Q: The target is an archaeal ASCH domain-containing protein: MKALSLKQPWADLIVQGKKIIETRKWRTNFRGEFYIHASKSFDKKNCESFGIKNPVTGALIGKVELVNVKEYKNKKEFDEDYRKHFAKNFVRYGYLLRNIKRINPVPYKGKLNFFEVKTKHLNSV

The starting design is a 63-residue minibinder: SLEETLKILEKILEILHKMLDAVEKMQKENPSPELKEMLEIIEYMGGVVEGMMDEVEEMIENQ

Backbone model:
């Protein structure tokens, strides 16, 4: 199963069901279930803004399904979805997420972009 | 400069999107393992370029 790495608090907002769009510059063709990985680095300022004092980092923290990719034509369209993605800087694409499942954190080293997780190291096989 | 680097990365990302569209069309019309592998490589490269753009943007903000 693939995973995608995000900084906290954005990873937590996904597994809480608050962030249902992940924003990216790349238009992926991938669809299906993937792990949310909380990266080792985190956004301290935004963690404080969302009341997250001790974010989980360097771990898999949930599963979601990428069901579609939305293309934003301009910043106006992008900002209309702010309550779904929480991003201020315009990017072209939003990955639409469904079927959110929190898991007990599993320490795991992150990589750039979607990466394969060895399921034998997890109870989720 | 960092700004020039970012503009180059933007162009590379545009090219990768065009390559993705072309190879996807070829795979739909005449599926092959080679075209599937090309799609995987293009997807990987797209993610790498995106990551590089994010890093360069952060460097510009920290000047």
């Amino acid at each position: 199963m693939k995973a995608l790495s995000l900084k906290q608090p954005w990873a937590d907002l996904i597994v809480q069901g608050k962030k249902i769009i992940e924003t990216r510059k790349w238009r992926t063709n991938f669809r299906g279930e993937f792990y949310i990985h909380a990266s080792k680095s985190f956004d301290k300022k935004n963690c404080e803004s969302f009341g997250i004092k001790n974010p989980v980092t360097g771990a898999l923290i949930g599963k979601v399904e990428l069901v579609n990719v939305k293309e934003y034509k301009n910043k106006k369209e992008f900002d209309e979805d702010y309550r779904k993605h929480f991003a201020k800087n315009f990017v072209r694409y939003g990955y639409l997420l469904r079927n959110i499942k929190r898991i007990n954190p599993v320490p795991y080293k992150g990589k750039l972009n979607f990466f394969e997780v060895k399921t034998k190291h997890l109870n989720s096989v | 400069s960092l700004e020039e680097t970012l503009k180059i990365l933007e162009k590379i990302l545009e090219i990768l999107h065009k390559m993705l569209d072309a190879v996807e069309k070829m795979q739909k019309e005449n599926p092959s393992p080679e075209l599937k592998e090309m799609l995987e490589i293009i997807e990987y490269m797209g993610g790498v370029v995106e990551g590089m753009m994010d890093e360069v943007e952060e460097m510009i903000e920290n000047q």

How does it sit on the target?

A: Every structure and binding outcome here is computed, not measured. Two binder helices lie against a mostly loop-built, positively charged patch. Binder Leu13, Leu16, His17, Leu20 and Ile42 pack around target Trp26, and binder Glu43 hydrogen-bonds to target Trp26, Thr28 and Asn29. Binder acids supply salt bridges: Asp21 to target Arg27, Glu50 to target Arg24, and Asp54 and Glu57 to target Lys25.

Q: How does predicted affinity change with Leu20→Phe in the binder?

A: It falls. Leu20, on the first helix, rests against target Trp26 and Asn29. Phenylalanine keeps Trp26 but trades Asn29 for Arg27, and binder Glu50 loses its salt bridge to target Arg24. The larger ring may shift how the binder sits. The starting design remains the current lead.

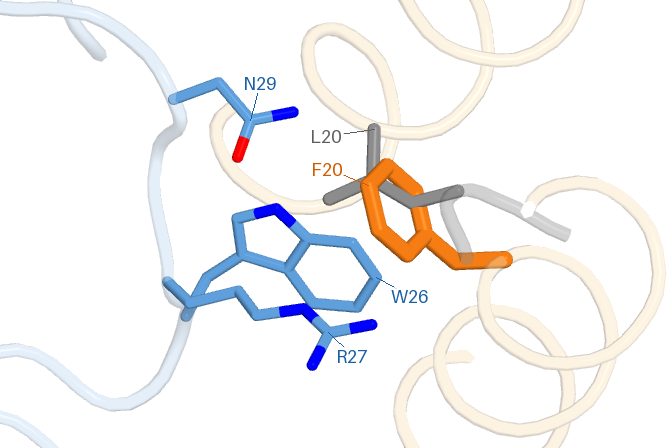
Leu20→Phe near target Trp26, Arg27 and Asn29, with the old side chain gray, the new one orange and target residues blue. Dashes in these pictures mark polar contacts in a single prediction; the description keeps to bonds found in a majority of the models.

Q: Briefly, what does Asp21→Thr do to binding?

A: It impairs predicted binding severely. Asp21 pairs with target Arg27, and with threonine no reliable pose emerges. A neutral side chain cannot form that salt bridge, which suggests the charge pair helps anchor the first helix.

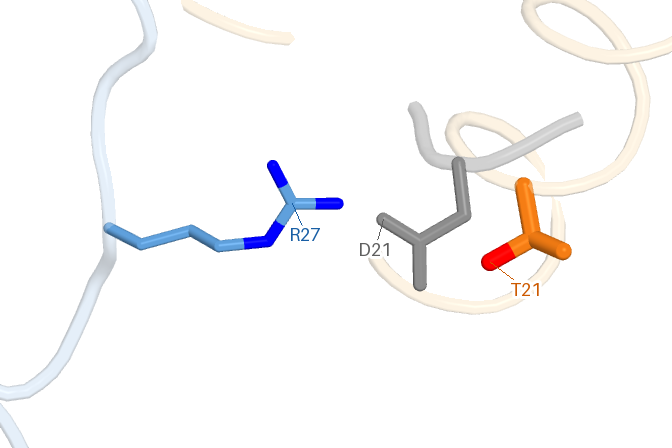
Asp21→Thr beside target Arg27.

Q: Where does Tyr44→Asn rank against the current lead?

A: Below it in predicted binding. Tyr44, on the second helix, only grazes target Asn113. Asparagine brushes both Asn113 and Phe114, while binder Leu20 gains contact with target Arg27. These small changes do not explain the decline.

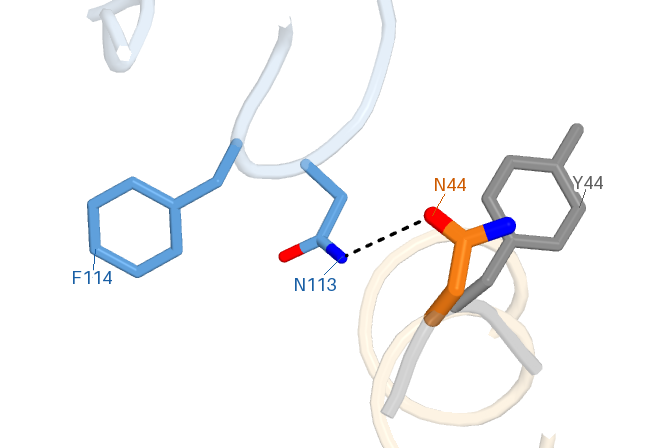
Tyr44→Asn with target Asn113 and Phe114.

Q: Does Glu50→Phe strengthen the binder's hold?

A: No, predicted binding gets much weaker. Glu50 lies against target Arg24 and Lys25, forming a salt bridge with the first and a hydrogen bond to the backbone of the second. The candidate cannot be placed with confidence, plausibly because phenylalanine adds bulk and can make neither polar interaction.

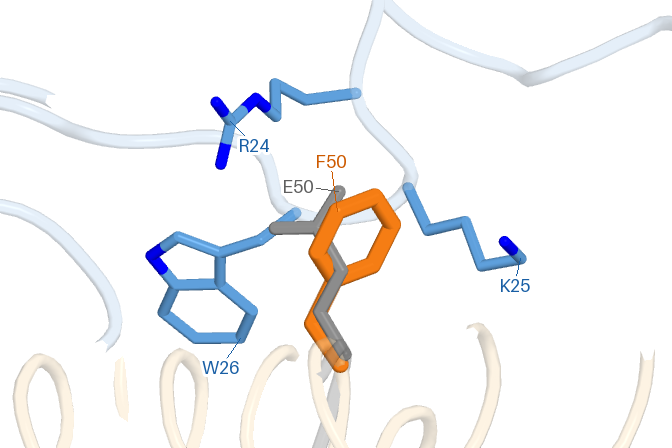
Glu50→Phe laid onto the earlier design's pose, with target Arg24, Lys25 and Trp26.

Q: Is His17→Glu + Glu43→Asp + Gly51→Asp predicted to improve on the current lead?

A: Yes, by a wide margin, and this candidate becomes the current lead. Gly51 has no steady target contact, whereas Asp51 forms a salt bridge with target Arg24, packs against Leu112 and hydrogen-bonds to the Asn113 backbone.

The shorter Asp43 packs less widely than glutamate but keeps the hydrogen bonds to target Trp26, Thr28 and Asn29, adding a backbone hydrogen bond to Trp26. Binder Glu50 also gains a bond to the Trp26 backbone. Glu17 still touches target Trp26 but gives up histidine's contacts with Tyr93 and the Arg27 backbone. Extra negative charge probably suits this basic patch, though no single substitution can take the credit.

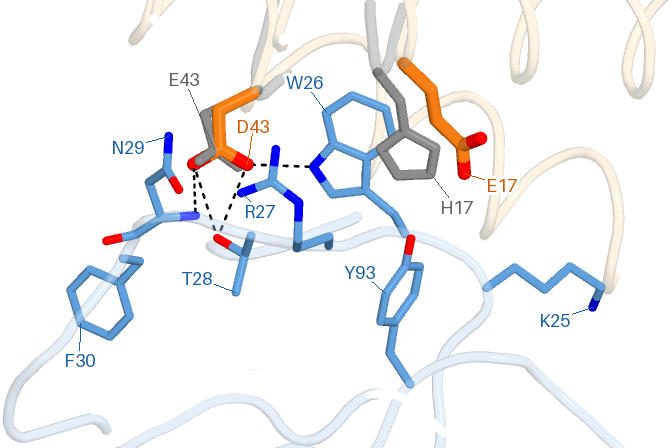
Glu43→Asp and His17→Glu, with target residues including Trp26, Arg27, Thr28, Asn29 and Tyr93.

Q: What happens to binding if Glu58→Met is added?

A: It is predicted to stay about the same, so the substitution is not kept. A salt bridge with target Lys7 gives way to packing against the same lysine. Either that bridge contributes little or the packing makes up for it.

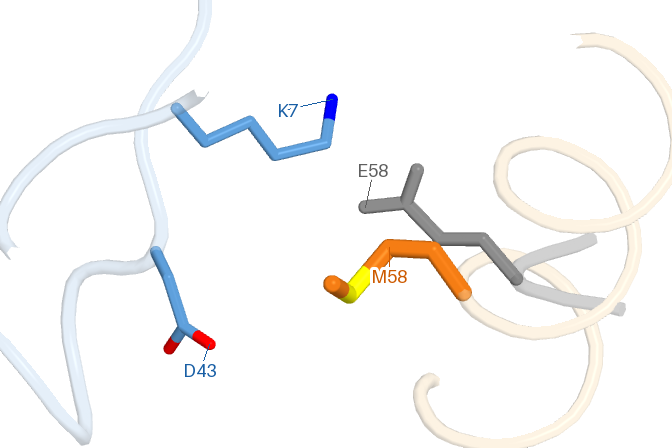
Glu58→Met with the target's Lys7 and Asp43.

Q: Describe the change in predicted affinity from Asp51→Phe.

A: It falls. Phenylalanine still packs against target Leu112 but loses the Arg24 salt bridge and the bond to the Asn113 backbone. Binder Glu50 also loses its bridge to Arg24, although binder Asp43 gains a bond to the backbone of target Phe30. Aspartate's polar contacts seem to offer something that packing does not replace.

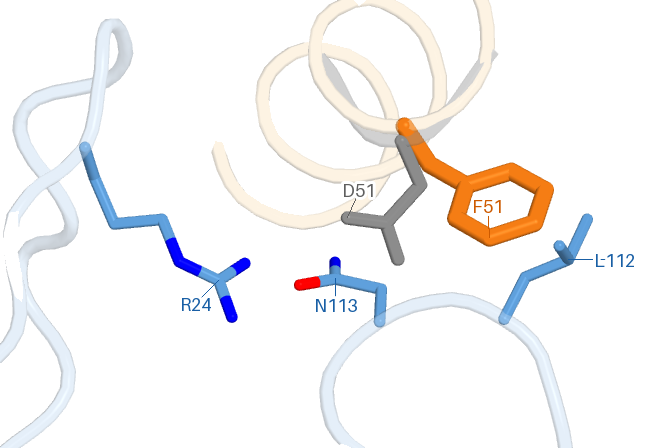
Asp51→Phe among target Arg24, Leu112 and Asn113.

Q: In brief, how does Leu13→Met + Ile42→Arg + Met52→Glu affect binding?

A: It greatly impairs predicted binding, leaving no dependable pose. In the current lead, Leu13 and Ile42 contact target Trp26, while Met52 just skims target Leu112. Arginine may be unwelcome so near a basic patch, but the three effects cannot be separated.

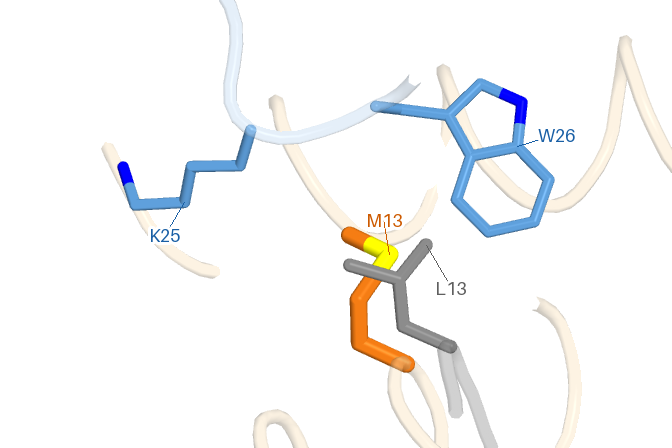
Leu13→Met beside target Lys25 and Trp26.

Q: How should Leu16→Phe + Ile42→Leu + Met53→Gln be ranked?

A: Far below the current lead in predicted binding, and its placement is uncertain. Leu16 and Ile42 both meet target Trp26, and Met53 lies against target Lys25. The replacements at 16 and 42 remain hydrophobic, so shape may matter around the tryptophan, though the polar glutamine could also be responsible.

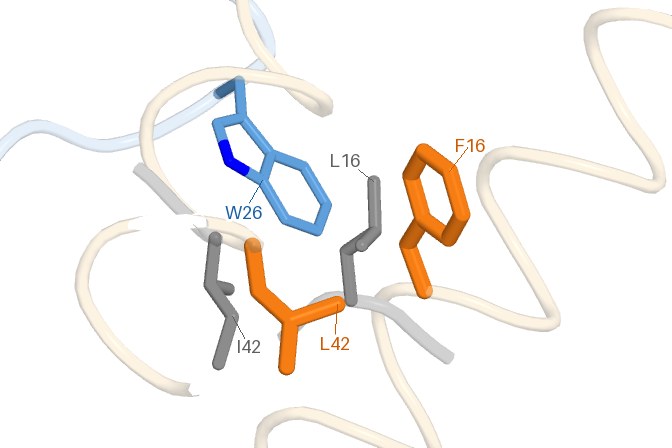
Leu16→Phe and Ile42→Leu around target Trp26.

Q: Does Leu13→Lys + Ile42→Phe + Met52→Ile tighten the grip on the target?

A: No, modelled binding is far weaker, with no trustworthy pose. Two of the binder's contacts with target Trp26 change at once, along with its faint touch on Leu112. A positive charge near target Lys25 and a bulky ring beside Trp26 are both possible causes.

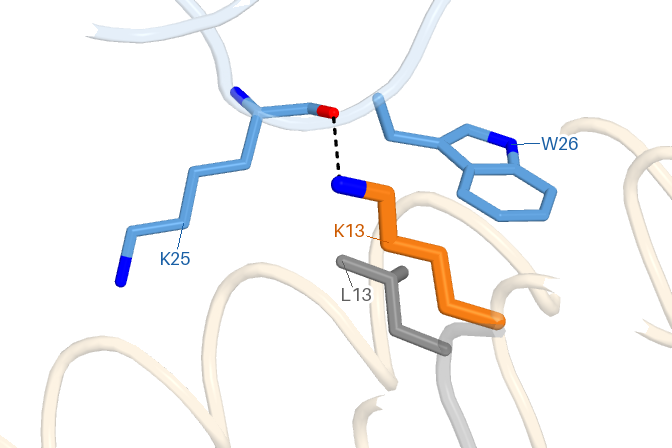
Leu13→Lys with target Lys25 and Trp26.

Q: Is Ile42→Met alone expected to be an improvement?

A: No, it is predicted to be a large step backward. Isoleucine packs against target Trp26, while methionine hardly makes contact. The branched, less flexible isoleucine may fit the indole ring in a way that methionine, though also hydrophobic, does not.

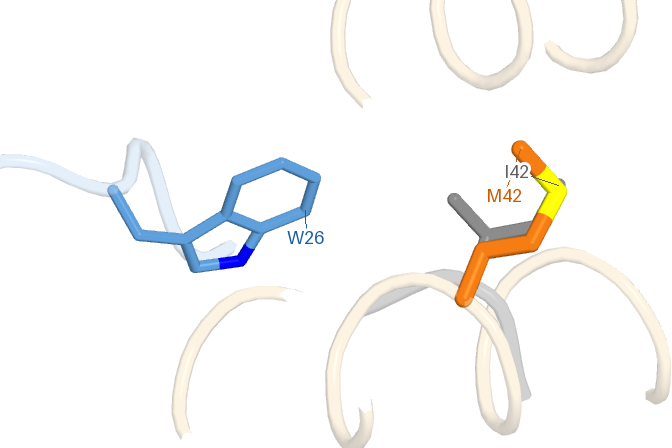
Ile42→Met next to target Trp26.

Q: What happens to binding with Leu13→Phe?

A: It is predicted to go up, and Phe13 joins the current lead. Leucine at this stage touches only target Trp26, whereas phenylalanine reaches both Trp26 and Lys25. A broad ring can cover the hydrocarbon part of a lysine as well as meet a tryptophan. That apparently outweighs the packing lost between binder Glu50 and target Trp26, and between binder Met53 and target Lys25.

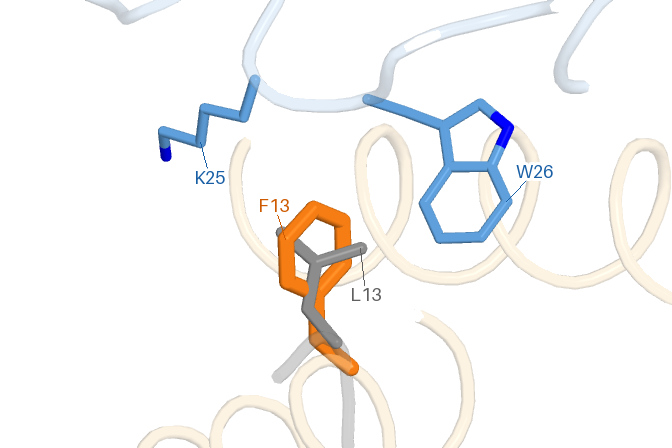
Leu13→Phe alongside target Lys25 and Trp26.

Q: How does predicted affinity respond to Ile8→Thr + Leu20→Phe + Asp54→Asn?

A: It falls sharply. Position 8 has no steady target contact either way. Phe20 leaves target Trp26 for Arg27, and neutral Asn54 only grazes target Lys25, losing the salt bridge. Binder Glu24 loses its hydrogen bond to target Asn29 and binder Asp43 lets go of target Thr28, while binder Gly47 gains a backbone bond to target Arg24. Leu20→Phe is unfavorable alone in the starting design, so it probably contributes, as may the lost charge.

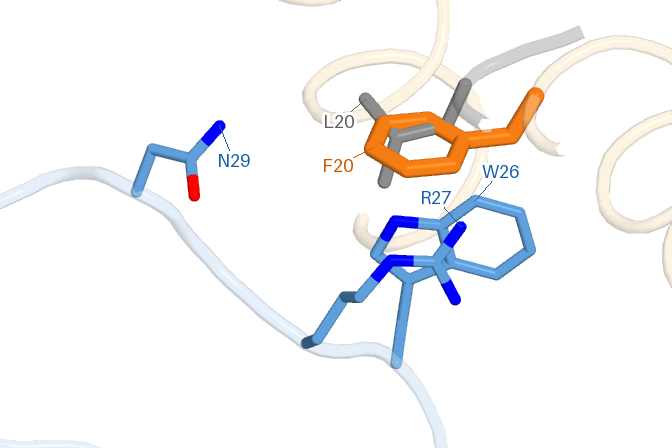
Leu20→Phe with target Trp26, Arg27 and Asn29.

Q: Briefly, what is the effect of Asp43→Thr + Glu50→Trp + Asp51→Trp?

A: Predicted binding is badly impaired, and no convincing pose is found. These three binder acids make hydrogen bonds to target Lys25, Trp26, Thr28, Asn29 and Asn113, plus a salt bridge to Arg24. Removing their charges while adding two large rings probably dismantles that network.

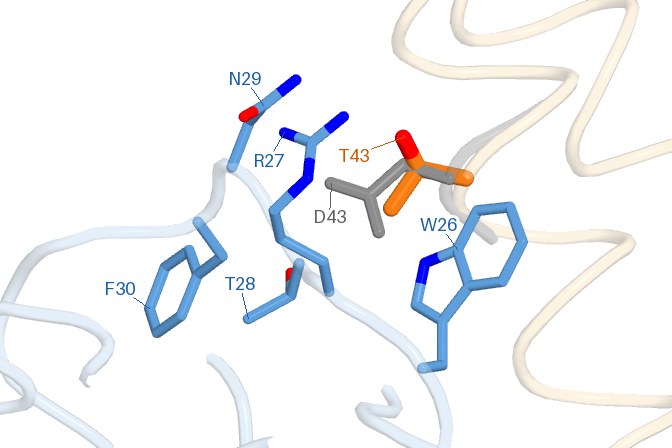
Asp43→Thr laid onto the earlier design's pose, with target Trp26 through Phe30.

Q: Where does Leu16→Lys + Leu20→Phe + Glu50→Gln stand against the current lead?

A: Far below it in the predictions, without a reliable pose. Both leucines contact target Trp26, and Glu50 bonds to the backbone of target Lys25 and Trp26. The candidate alters that packing and makes the binder less negative against a positive surface, either of which could hurt.

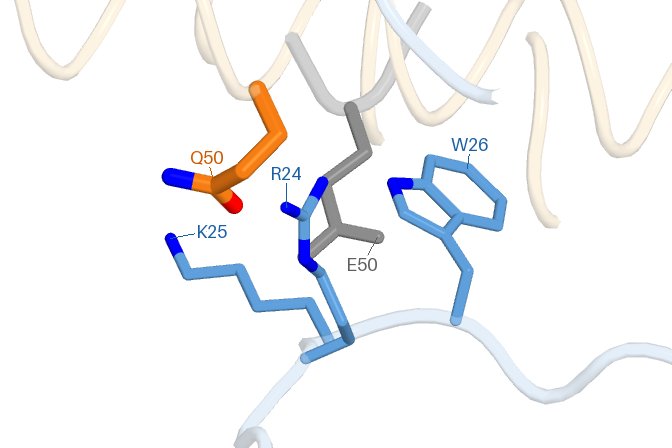
Glu50→Gln near target Arg24, Lys25 and Trp26.

Q: Does Glu17→Leu + Leu20→His + Ile42→Asp strengthen binding?

A: No, computed binding gets weaker, and the current lead stands. All three positions still pack against target Trp26, and His20 even adds hydrogen bonds to target Asn29 and the Arg27 backbone, so the contacts do not explain the loss. Shielding a charged aspartate from water may carry a cost.

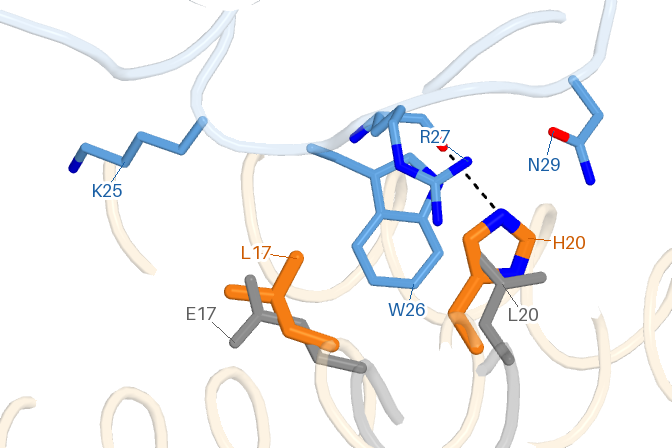
Leu20→His and Glu17→Leu with target Lys25, Trp26, Arg27 and Asn29.

Q: Which design comes out best overall?

A: The one carrying Leu13→Phe + His17→Glu + Glu43→Asp + Gly51→Asp. It is predicted to bind far better than the start, with a confidently modelled interface.

Its sequence is: SLEETLKILEKIFEILEKMLDAVEKMQKENPSPELKEMLEIIDYMGGVVEDMMDEVEEMIENQ

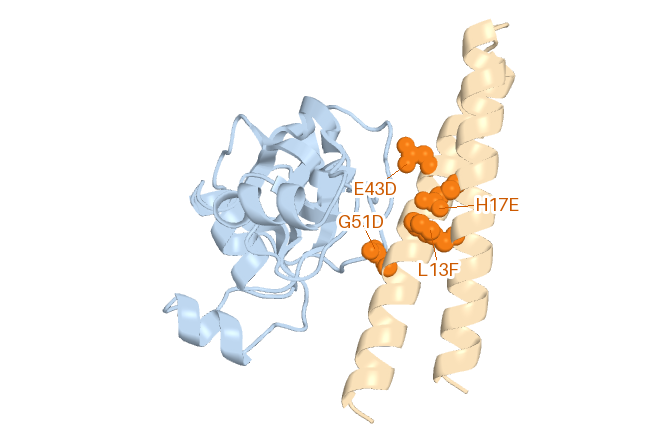
The final complex, with the target pale blue, the binder pale orange and side chains that differ from the start as orange spheres.

Q: What does this target want from a binder?

A: The predictions favor a fitted, mostly hydrophobic cradle for target Trp26: phenylalanine at binder position 13, leucines at 16 and 20, and isoleucine at 42, with Glu17 alongside.

Around it they favor binder acids: Asp21 and Glu24 for target Arg27, Asp51 for target Arg24, and Asp54 and Glu57 for target Lys25, while Asp43 and Glu50 hydrogen-bond to the loop carrying Trp26. Single substitutions support the acids at 21, 50 and 51, and the case for the others rests on contacts or combined changes. Position 58 accepts methionine as readily as glutamate.

They argue against replacing the central acids with aromatic or other neutral residues, against phenylalanine at 20, methionine at 42 and asparagine at 44, and, less certainly, against positive charges near Trp26. Added bulk is favored selectively: phenylalanine helps at 13, where it spans target Lys25 and Trp26, but hurts at 20, 50 and 51.